# Mutating a nanobody against a Hafnia pilin

A tyrosine sat on one strand of the site studied here, offering a broad aromatic ring for a binder to lean on. It belonged to the target, type-1A pilin from Hafnia, and the binder was a nanobody of 114 residues. All structures and binding outcomes described below were computed predictions rather than measurements.

Target sequence: MSLNKSVLCLALSLAAFSQCSMAKDGTINFTGSIVESPCVVSRDTQYQDVNLGEVQSSTFVQAKDTSAFKDFNIDLEECNTTTLKNANVTFRGTSDDIDTDLLAVGGEAGAAKGVGIEITDQSGAIVSMNKASSDMSLVNGQNILYFKARYKATKVPVVSGHANAQADFQIAYK

Starting nanobody: QVQLVESGGGLVQAGGSLRLSCAASGSISSLPGIGWYRQAPGKQRELVAAILSSGRTIYADSVKGRFTLSRDNAKNTVYLQMNSLKPEDTAVYYCNVPNPLEYWGQGTQVTVSS

Structure prediction before any mutation:
């Protein structure tokens, strides 16, 4: 037992000595990646809030009734279109249980029920959750990808409450 | 379908001004988002400015402070006011209903002499 205690003390001393002998005050981790991307997503649209506004529940009389559209965009910068001339966008998130094209809202206590968020392109074509949008042509330099969003009823009567959601987006170049 | 017709180009001295118009016609209930693009000789087409259907405007860095977008919803027309023009602004200017509905008219020539 004493030999085991002596070996343990030596091991602890070596570990403590190693940490002390380095004489560092901290660690900085540098992380990142080098990728082949034709464009850079602007900082202002990489992380954005889209306010769909306050919508009266009486707006939704039957399933598929909608609120007014709100515009949003994804701004692409420094695009090089030598090889890849098109982009499409996939919005990733939890789909509504009734209409899987829609982004699910809420899920917590006090959340609205019977609505989801519909995303469309500028033409009004639905951009289904977790599926790619239509291709969008790019020019060299700055590009703007145009979208619209609104609430859409999946079941009536709609239950009032917070109608918030979060989605990530991914851009594919082709 | 929406059709766009550009007008208002011409020859102007450096430091001068021009106003371009983009008139929308066809079956419209409201103006869509509209972009202005330009293509100089020997260069690729580039975005100049855009106005969203909400009325929010976006400008390329090369034209900020010199160019101003506006719209007249009663006339379904978008205007690009170009001030303090420079020789490097010489190009054919196009308006476009952006992605995925792409219409590129014949454009309007802007020439800025030194």
């Amino acid at each position: 037992m004493s030999l085991n205690k002596s070996v343990l003390c030596l091991a602890l001393s070596l570990a403590a000595f190693s940490q002390c002998s380095m004489a560092k005050d901290g660690t900085i981790n540098f992380t990142g990646s080098i990728v082949e991307s034709p464009c850079v997503v602007s900082r202002d649209t990489q992380y954005q809030d889209v306010n769909l506004g306050e919508v009266q529940s009486s707006t939704f009389v039957q399933a598929k009734d909608t609120s007014a559209f709100k515009d949003f965009n994804i701004d692409l910068e420094e695009c090089n279109t030598t090889t890849l001339k098109n982009a499409n966008v996939t919005f990733r998130g939890t789909s509504d249980d009734i209409d899987t094209d829609l982004l699910a809202v809420g899920g917590e206590a006090g959340a609205a029920k019977g609505v989801g968020i519909e995303i469309t392109d500028q033409s009004g074509a639905i951009v289904s959750m977790n599926k790619a949008s239509s291709d969008m042509s790019l020019v060299n330099g700055q590009n703007i990808l145009y979208f619209k969003a609104r609430y859409k009823a999946t079941k009536v009567p709609v239950v009032s409450g917070h109608a918030n959601a979060q989605a990530d987006f991914q851009i594919a170049y082709k | 379908q929406v059709q766009l017709v550009e007008s208002g180009g011409g020859l102007v001295q450096a430091g001068g001004s021009l106003r371009l118009s983009c008139a929308a016609s066809g079956s419209i209930s409201s103006l869509p988002g509209i972009g202005w693009y330009r293509q100089a000789p020997g260069k690729q087409r580039e975005l100049v400015a855009a106005i969203l259907s909400s009325g929010r405007t976006i400008y390329a860095d090369s034209v900020k402070g010199r160019f101003t977008l506006s719209r007249d919803n009663a006339k379904n027309t978008v205007y690009l006011q170009m001030n303090s023009l420079k020789p490097e602004d010489t190009a054919v200017y196009y308006c476009n209903v952006p992605n995925p509905l792409e219409y590129w008219g014949q454009g309007t020539q802007v020439t800025v002499s030194s």

Residues are numbered sequentially along each chain, not by an antibody scheme. In the starting complex, that tyrosine, target Y146, lay against binder L52 in CDR2 and P98 in CDR3. CDR2 also hydrogen-bonded to target D71 and N73, CDR3 reached target D121, M136 and S137, and the framework covered target V139, N140, Q142 and I144. This design served as the first running best.

## Trial 1: L52→D

Binder L52, which rested on target Y146, was changed to aspartate. In this model, L52→D appeared to leave the nanobody better at binding the target, and the mutation was carried forward.

D52 still lay against Y146, while binder R56 lost its hydrogen bond to target N73. These contacts did not explain the gain.

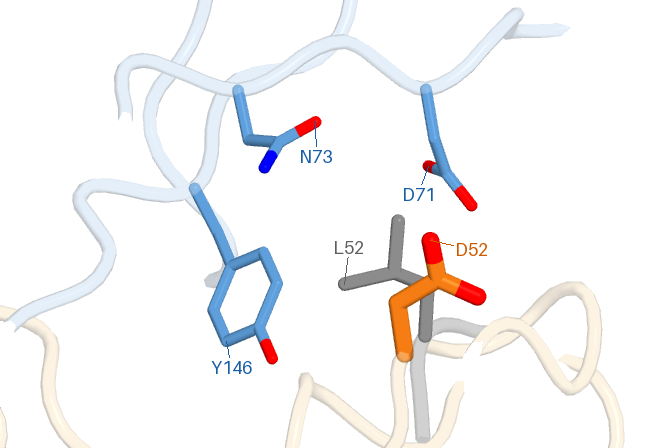
L52→D beside target D71, N73 and Y146, with the old side chain in gray, the new one in orange and target residues in blue. Dashes in these pictures mark polar contacts in a single prediction; the discussion ignores those that don't recur across predictions.

## Trial 2: G33→L, D52→V and N99→T

In CDR1, the backbone of G33 hydrogen-bonded to target Q122. Binder D52 touched target Y146, and binder N99 met target M136 while bonding to the Y146 backbone. With G33→L, D52→V and N99→T on the binder, predicted affinity decreased sharply, and the running best stood.

No reliable bound arrangement emerged. Leucine may have crowded a place suited to glycine, but any of the three mutations could have been responsible.

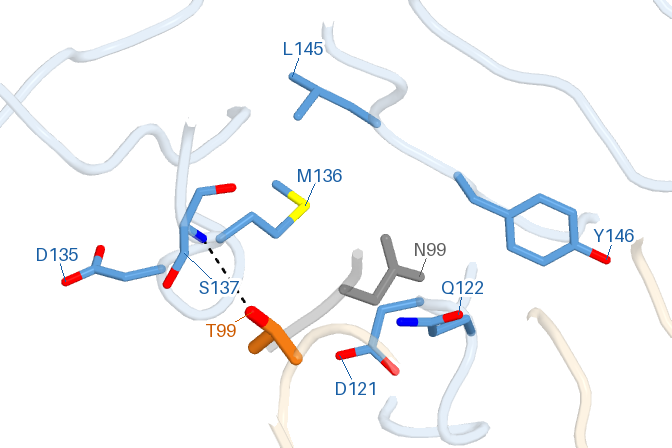
N99→T among target residues including M136, S137 and Y146.

## Trial 3: N99→G

Glycine at binder position 99 removed the side chain that touched target M136 and bonded to the backbone of target Y146. The variant's affinity was estimated to be lower than that of the running best, so N99 stayed.

The nanobody could not be placed on the target with confidence. In this sequence context, the asparagine may have helped to hold CDR3 in position.

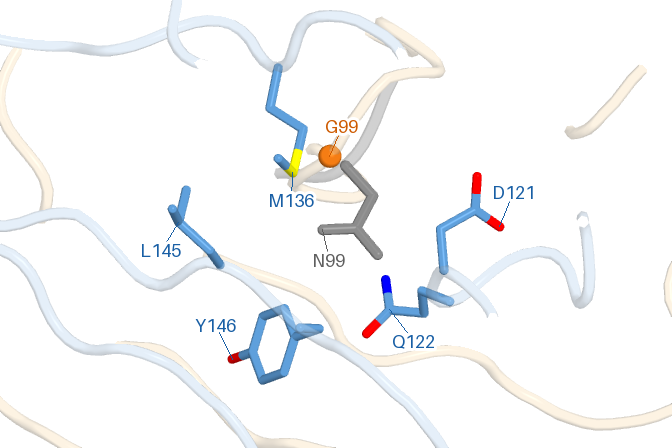
N99→G with target Q122, M136 and Y146.

## Trial 4: R56→I

R56 in CDR2, by now only grazing target N73, was replaced by isoleucine. Relative to the running best, R56→I was predicted to be detrimental to binding, and it was dropped.

I56 found no lasting contact with the target. So faint an original contact hardly accounted for the loss, although a polar side chain may have suited this edge of the interface better than a hydrophobic one.

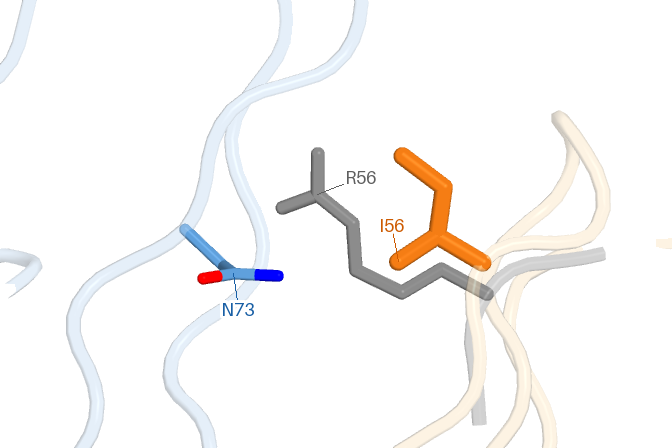
R56→I near target N73.

## Trial 5: P100→F

P100 in CDR3 had touched target D121 at the start but had no stable partner in the running best. With P100→F, the binder was expected to bind more tightly, and this variant became the running best.

F100 settled against target Q122 and S123, and binder R56 regained its hydrogen bond to target N73. The aromatic ring probably reached a loop surface that the compact proline had left uncovered.

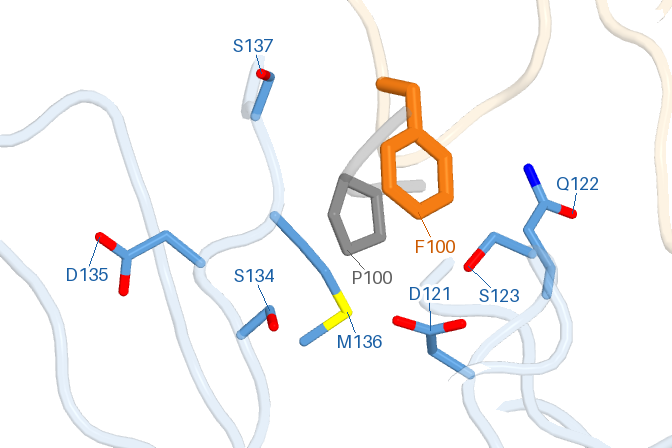
P100→F with target D121, Q122, S123 and S137.

## Trial 6: G33→L and L101→T

Binder G33, bonded through its backbone to target Q122, became leucine, and L101 in CDR3, resting on target S137, became threonine. Once both were in place, the binder was predicted to hold the target far more loosely. Neither was kept.

L33 pressed against target I144 and Y146, while T101 scarcely reached S137. Binder R45 gained a backbone bond with target N140, but binder S53 lost a bond to target D71, binder P98 left Y146, and binder N99 lost its bond to the Y146 backbone. Bulk at position 33 may have displaced the neighbouring loops, consistent with trial 2, though neither trial isolated it.

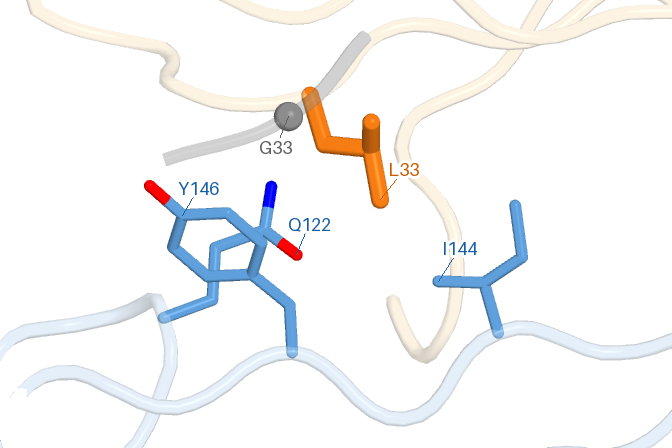
G33→L with target Q122, I144 and Y146.

## Trial 7: P32→E and F100→Y

P32 in CDR1 lay against target Q122 and K148, and binder F100 against target Q122 and S123. In the model, P32→E with F100→Y appeared to make the nanobody a better binder, and both were carried forward.

E32 touched S123, while Y100 kept the Q122 contact and hydrogen-bonded to target D121. Binder S53 and S54 gained bonds to target K148 and D71, respectively, and framework W104 met target V139. The tyrosine hydroxyl plausibly added a polar anchor to a well-placed ring, but its share of the gain could not be separated from that of E32.

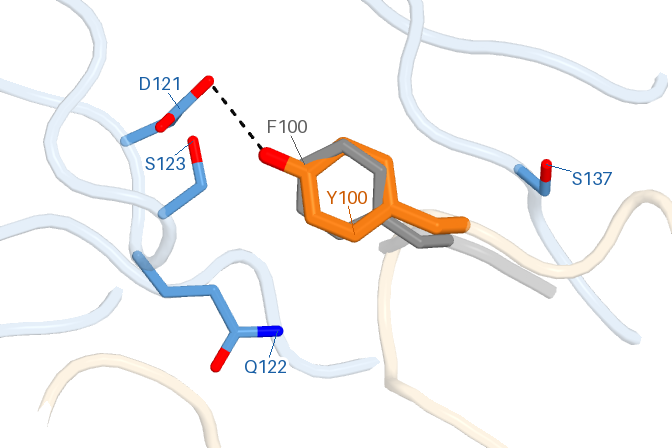
F100→Y with target D121, Q122 and S123.

## Trial 8: L31→F and D52→G

L31 in CDR1 contacted target F69, S123 and K148. Binder D52 lay on target Y146, near the like charge of target D71. With L31→F and D52→G on the binder, computed affinity decreased relative to the running best, which was retained.

F31 contacted target Q122 and S123, leaving F69 and K148. G52 only brushed D71 and Y146, and binder S53 lost its bond to K148. Lost packing at either position may have outweighed any relief from charge repulsion.

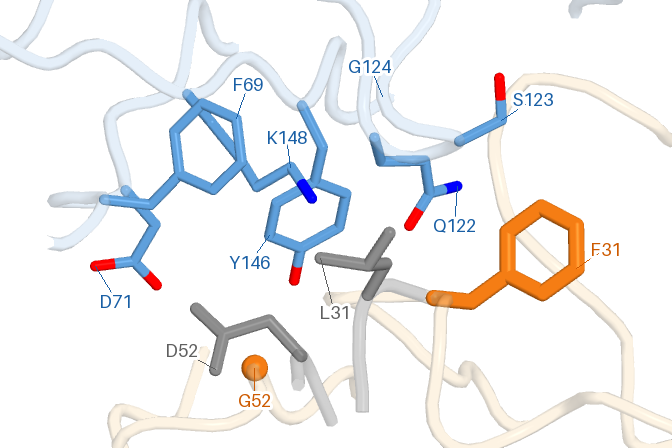
L31→F and D52→G with target F69, D71, Q122, S123, Y146 and K148.

## Trial 9: D52→L

Binder D52, still beside target D71 and Y146, was returned to the original leucine. This variant's affinity was estimated to be far lower than that of the running best, and aspartate remained.

The prediction gave no trustworthy complex, so there were no contacts to explain the loss. The result agreed with trial 1, even though leucine removed an apparently unfavourable pairing of negative charges.

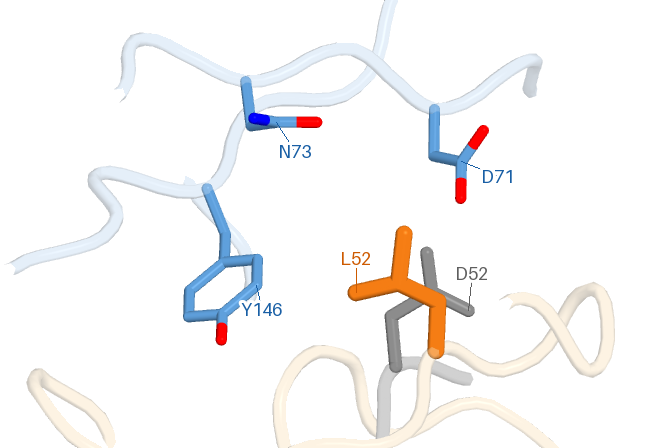
D52→L with target D71, N73 and Y146.

## Trial 10: D52→N, P98→L and Y100→V

Binder D52 and P98 both touched target Y146, and the P98 backbone bonded to target Q122. Binder Y100 engaged target D121 and Q122. Together, D52→N, P98→L and Y100→V were predicted to be highly detrimental to binding, and all were discarded.

N52 hydrogen-bonded to target D71 and stayed on Y146, and binder R56 traded its bond with target N73 for a salt bridge to D71. However, L98 made only glancing contacts, V100 made no steady ones, and binder S53 and L101 lost their bonds to target K148 and S137, respectively. A loosened CDR3 probably cost more than the new interactions at D71 repaid.

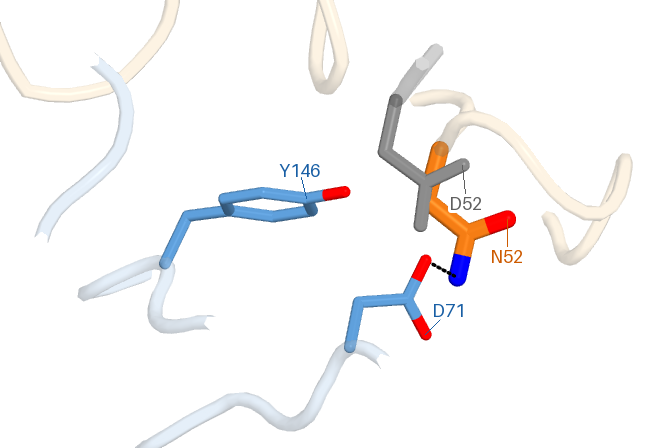
D52→N with target D71 and Y146.

## Trial 11: L31→S, S54→E and N99→G

Binder L31 touched target F69, S123 and K148, and S54 in CDR2 bonded to target D71. Binder N99 lay on target M136 and bonded to the backbones of target S137, I144 and Y146. With L31→S, S54→E and N99→G, the binder was expected to bind more tightly, and all three entered the running best.

S31 bonded to K148 through its backbone, E54 bonded to the D71 backbone despite their like charges, and the G99 backbone bonded to S137. Binder S53 added a backbone bond to D71 and binder L101 reached target L138, while binder R56 released target N73.

N99→G alone had been unfavourable in trial 3. Glycine's flexibility may have become useful once Y100 anchored the loop, or the accompanying mutations may have covered its cost.

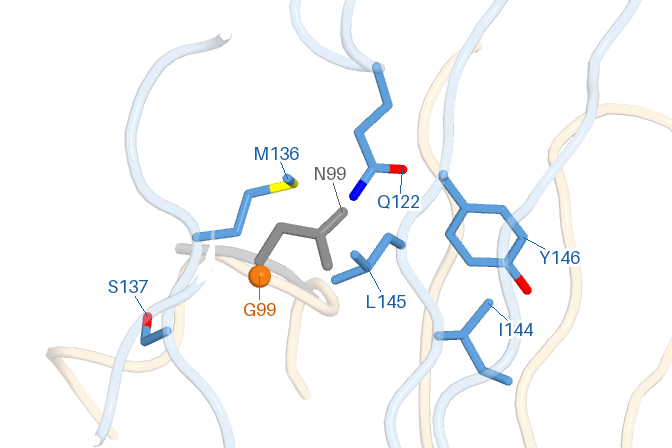
N99→G with target M136, S137, I144 and Y146.

## Trial 12: D52→L and G99→N

Binder D52, against target D71 and Y146, and binder G99, bonded to target S137, were both restored to their starting identities. Once these reversions were made, the modelled binder held the target much more loosely, so the running best was unchanged.

L52 lay on target I144 and Y146, and N99 met target M136, L145 and Y146. Binder S53 and R56 gained bonds to target Y146 and N73, respectively. Yet binder A50 left Y146, and backbone bonds from binder S31 to target K148 and from S53 to D71 vanished. Given trial 9, leucine alone could have caused the decline.

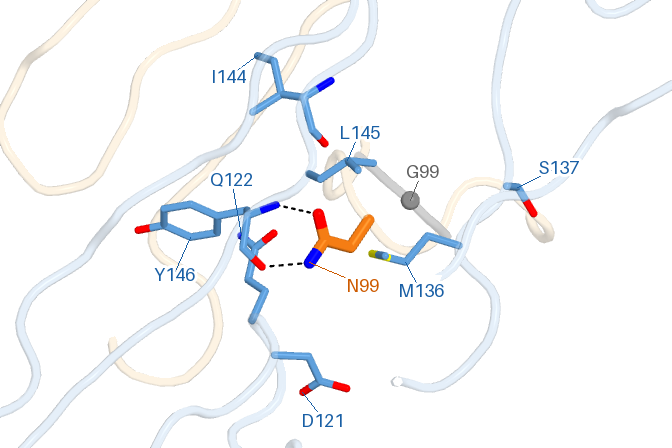
G99→N with target M136, S137, L145 and Y146.

## Trial 13: A50→H, Y59→N and Y100→F

In CDR2, A50 sat against target Y146 and Y59 skimmed target Q142, while binder Y100 held target D121 and Q122. In the model, A50→H, Y59→N and Y100→F appeared to leave the nanobody far worse at binding. None was retained.

H50 contacted target I144 and Y146, N59 remained marginal, and F100 had no bond to D121 and little packing. Binder S53 bonded to Y146 in place of target K148 and binder V97 met Q122, but the bonds from binder E54 to target D71 and from binder P98 to Q122 were lost. Phenylalanine had served in trial 5, so crowding by histidine may have added to any cost of the missing hydroxyl.

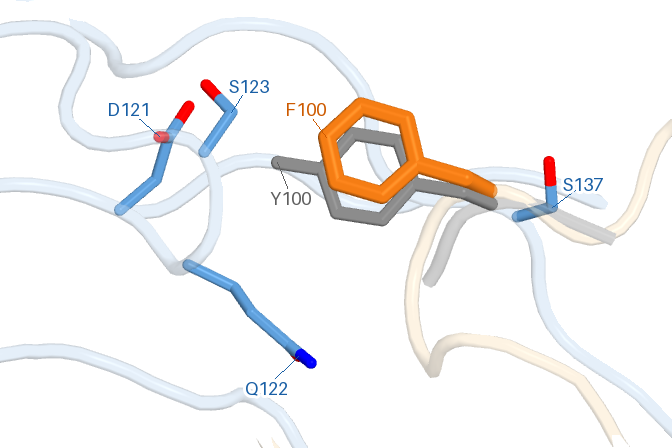
Y100→F with target D121, Q122, S123 and S137.

## Trial 14: S31→L and E32→L

Binder S31 bonded through its backbone to target K148, and binder E32 by now made only slight contact with target Q122 and S123. With leucine at both positions, predicted affinity increased, and the pair was carried forward.

L31 preserved the backbone bond and added packing against target F69 and K148, while L32 settled on Q122. The leucines probably helped by covering the phenylalanine ring and the nonpolar stems of the lysine and glutamine.

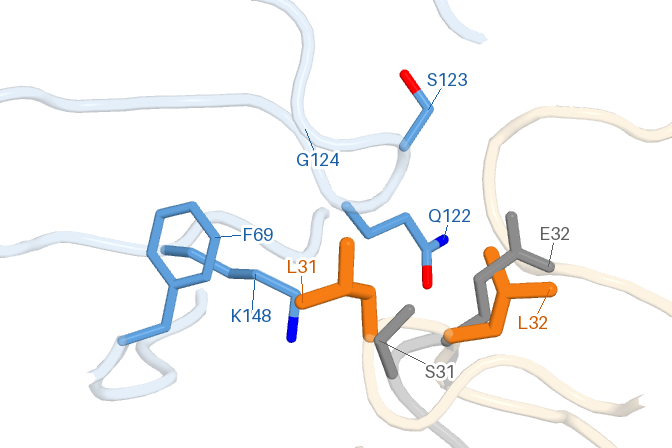
S31→L and E32→L with target F69, Q122, S123 and K148.

## Trial 15: D52→L

With the new CDR1 in place, leucine again replaced binder D52, which contacted target D71 and Y146. The variant's affinity was estimated to be much lower than that of the running best, and D52 was kept.

L52 touched Y146, and binder R56 bonded to target N73. However, binder L31 lost its backbone bond to target K148, and binder A50 and I51 lost their hold on Y146. This single mutation suggested that aspartate mattered by letting its neighbours seat properly.

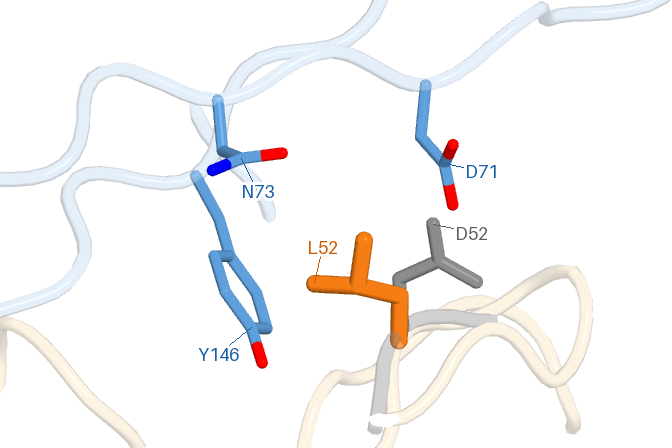
D52→L beside target D71, N73 and Y146.

## Trial 16: L31→T and V97→I

Binder L31 rested on target F69 and K148, whereas V97 in CDR3 hardly reached target Q122. Relative to the running best, L31→T with V97→I was predicted to be about neutral for binding, and the pair was not adopted.

T31 kept the backbone bond to K148 without leucine's packing, I97 stayed peripheral, and binder Y100 lost its packing against Q122. Leucine at position 31 therefore seemed dispensable, unless I97 compensated for it.

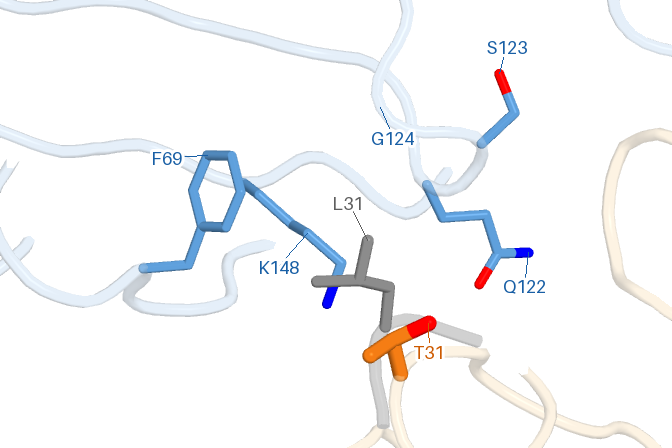
L31→T with target F69, S123 and K148.

## Trial 17: P98→N and Y100→Q

Binder P98 lay on target Y146 with a backbone bond to target Q122, and binder Y100 bonded to target D121 while covering Q122. With P98→N and Y100→Q, the binder was expected to bind far less tightly, and the running best stood.

N98 reproduced the proline's contacts, but Q100 only brushed target Q122, S123 and S137, and binder I51 lost its backbone bond to Y146. Loss of the aromatic ring, of proline's rigidity, or of both was the likely cause.

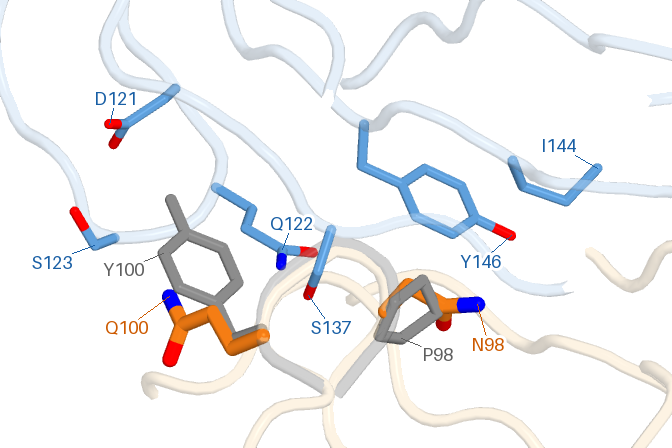
P98→N and Y100→Q with target D121, Q122, S123, S137 and Y146.

## The design with P32→L, L52→D, S54→E, N99→G and P100→Y

The best design overall came from trial 14. It was predicted to bind far better than the starting nanobody, and its interface was modelled with confidence.

Final nanobody: QVQLVESGGGLVQAGGSLRLSCAASGSISSLLGIGWYRQAPGKQRELVAAIDSEGRTIYADSVKGRFTLSRDNAKNTVYLQMNSLKPEDTAVYYCNVPGYLEYWGQGTQVTVSS

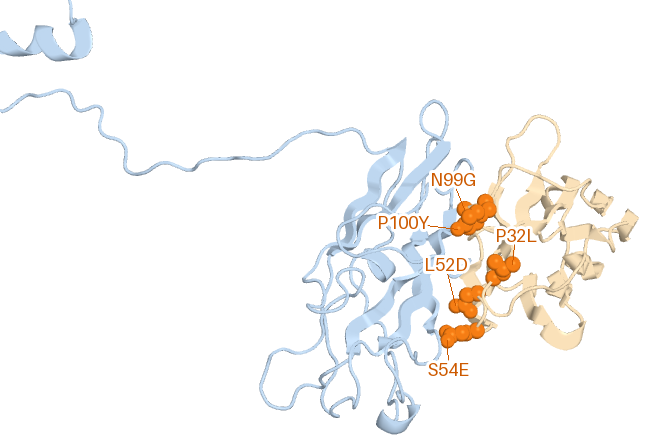
The final complex, with the target in pale blue, the binder in pale orange and side chains that differ from the start as orange spheres.

The predictions favoured a binder that surrounded target Y146 with compact residues: A50, D52 and P98, together with the backbone of I51. Aspartate at binder position 52 was the best-supported choice, repeatedly outperforming leucine despite the nearby target D71. Binder position 100 called for an aromatic ring against target Q122, with tyrosine also able to bond to target D121.

Around this core, polar binder residues S53, E54 and R56 met target D71, and S53 also reached target K148. Leucines at binder positions 31 and 32 covered target F69, K148 and Q122, although position 31 appeared tolerant. Binder G99 and L101 lay along target S137 and L138, with the glycine favoured only alongside other mutations. Binder Y37, Q44, L47, I58 and W104 covered the target stretch from V139 to I144 and were never varied.

The predictions argued most directly against leucine at binder position 52 and isoleucine at 56. Combined mutations also cautioned against bulk at 33 or 50, replacing the proline at 98, and giving up the ring at 100.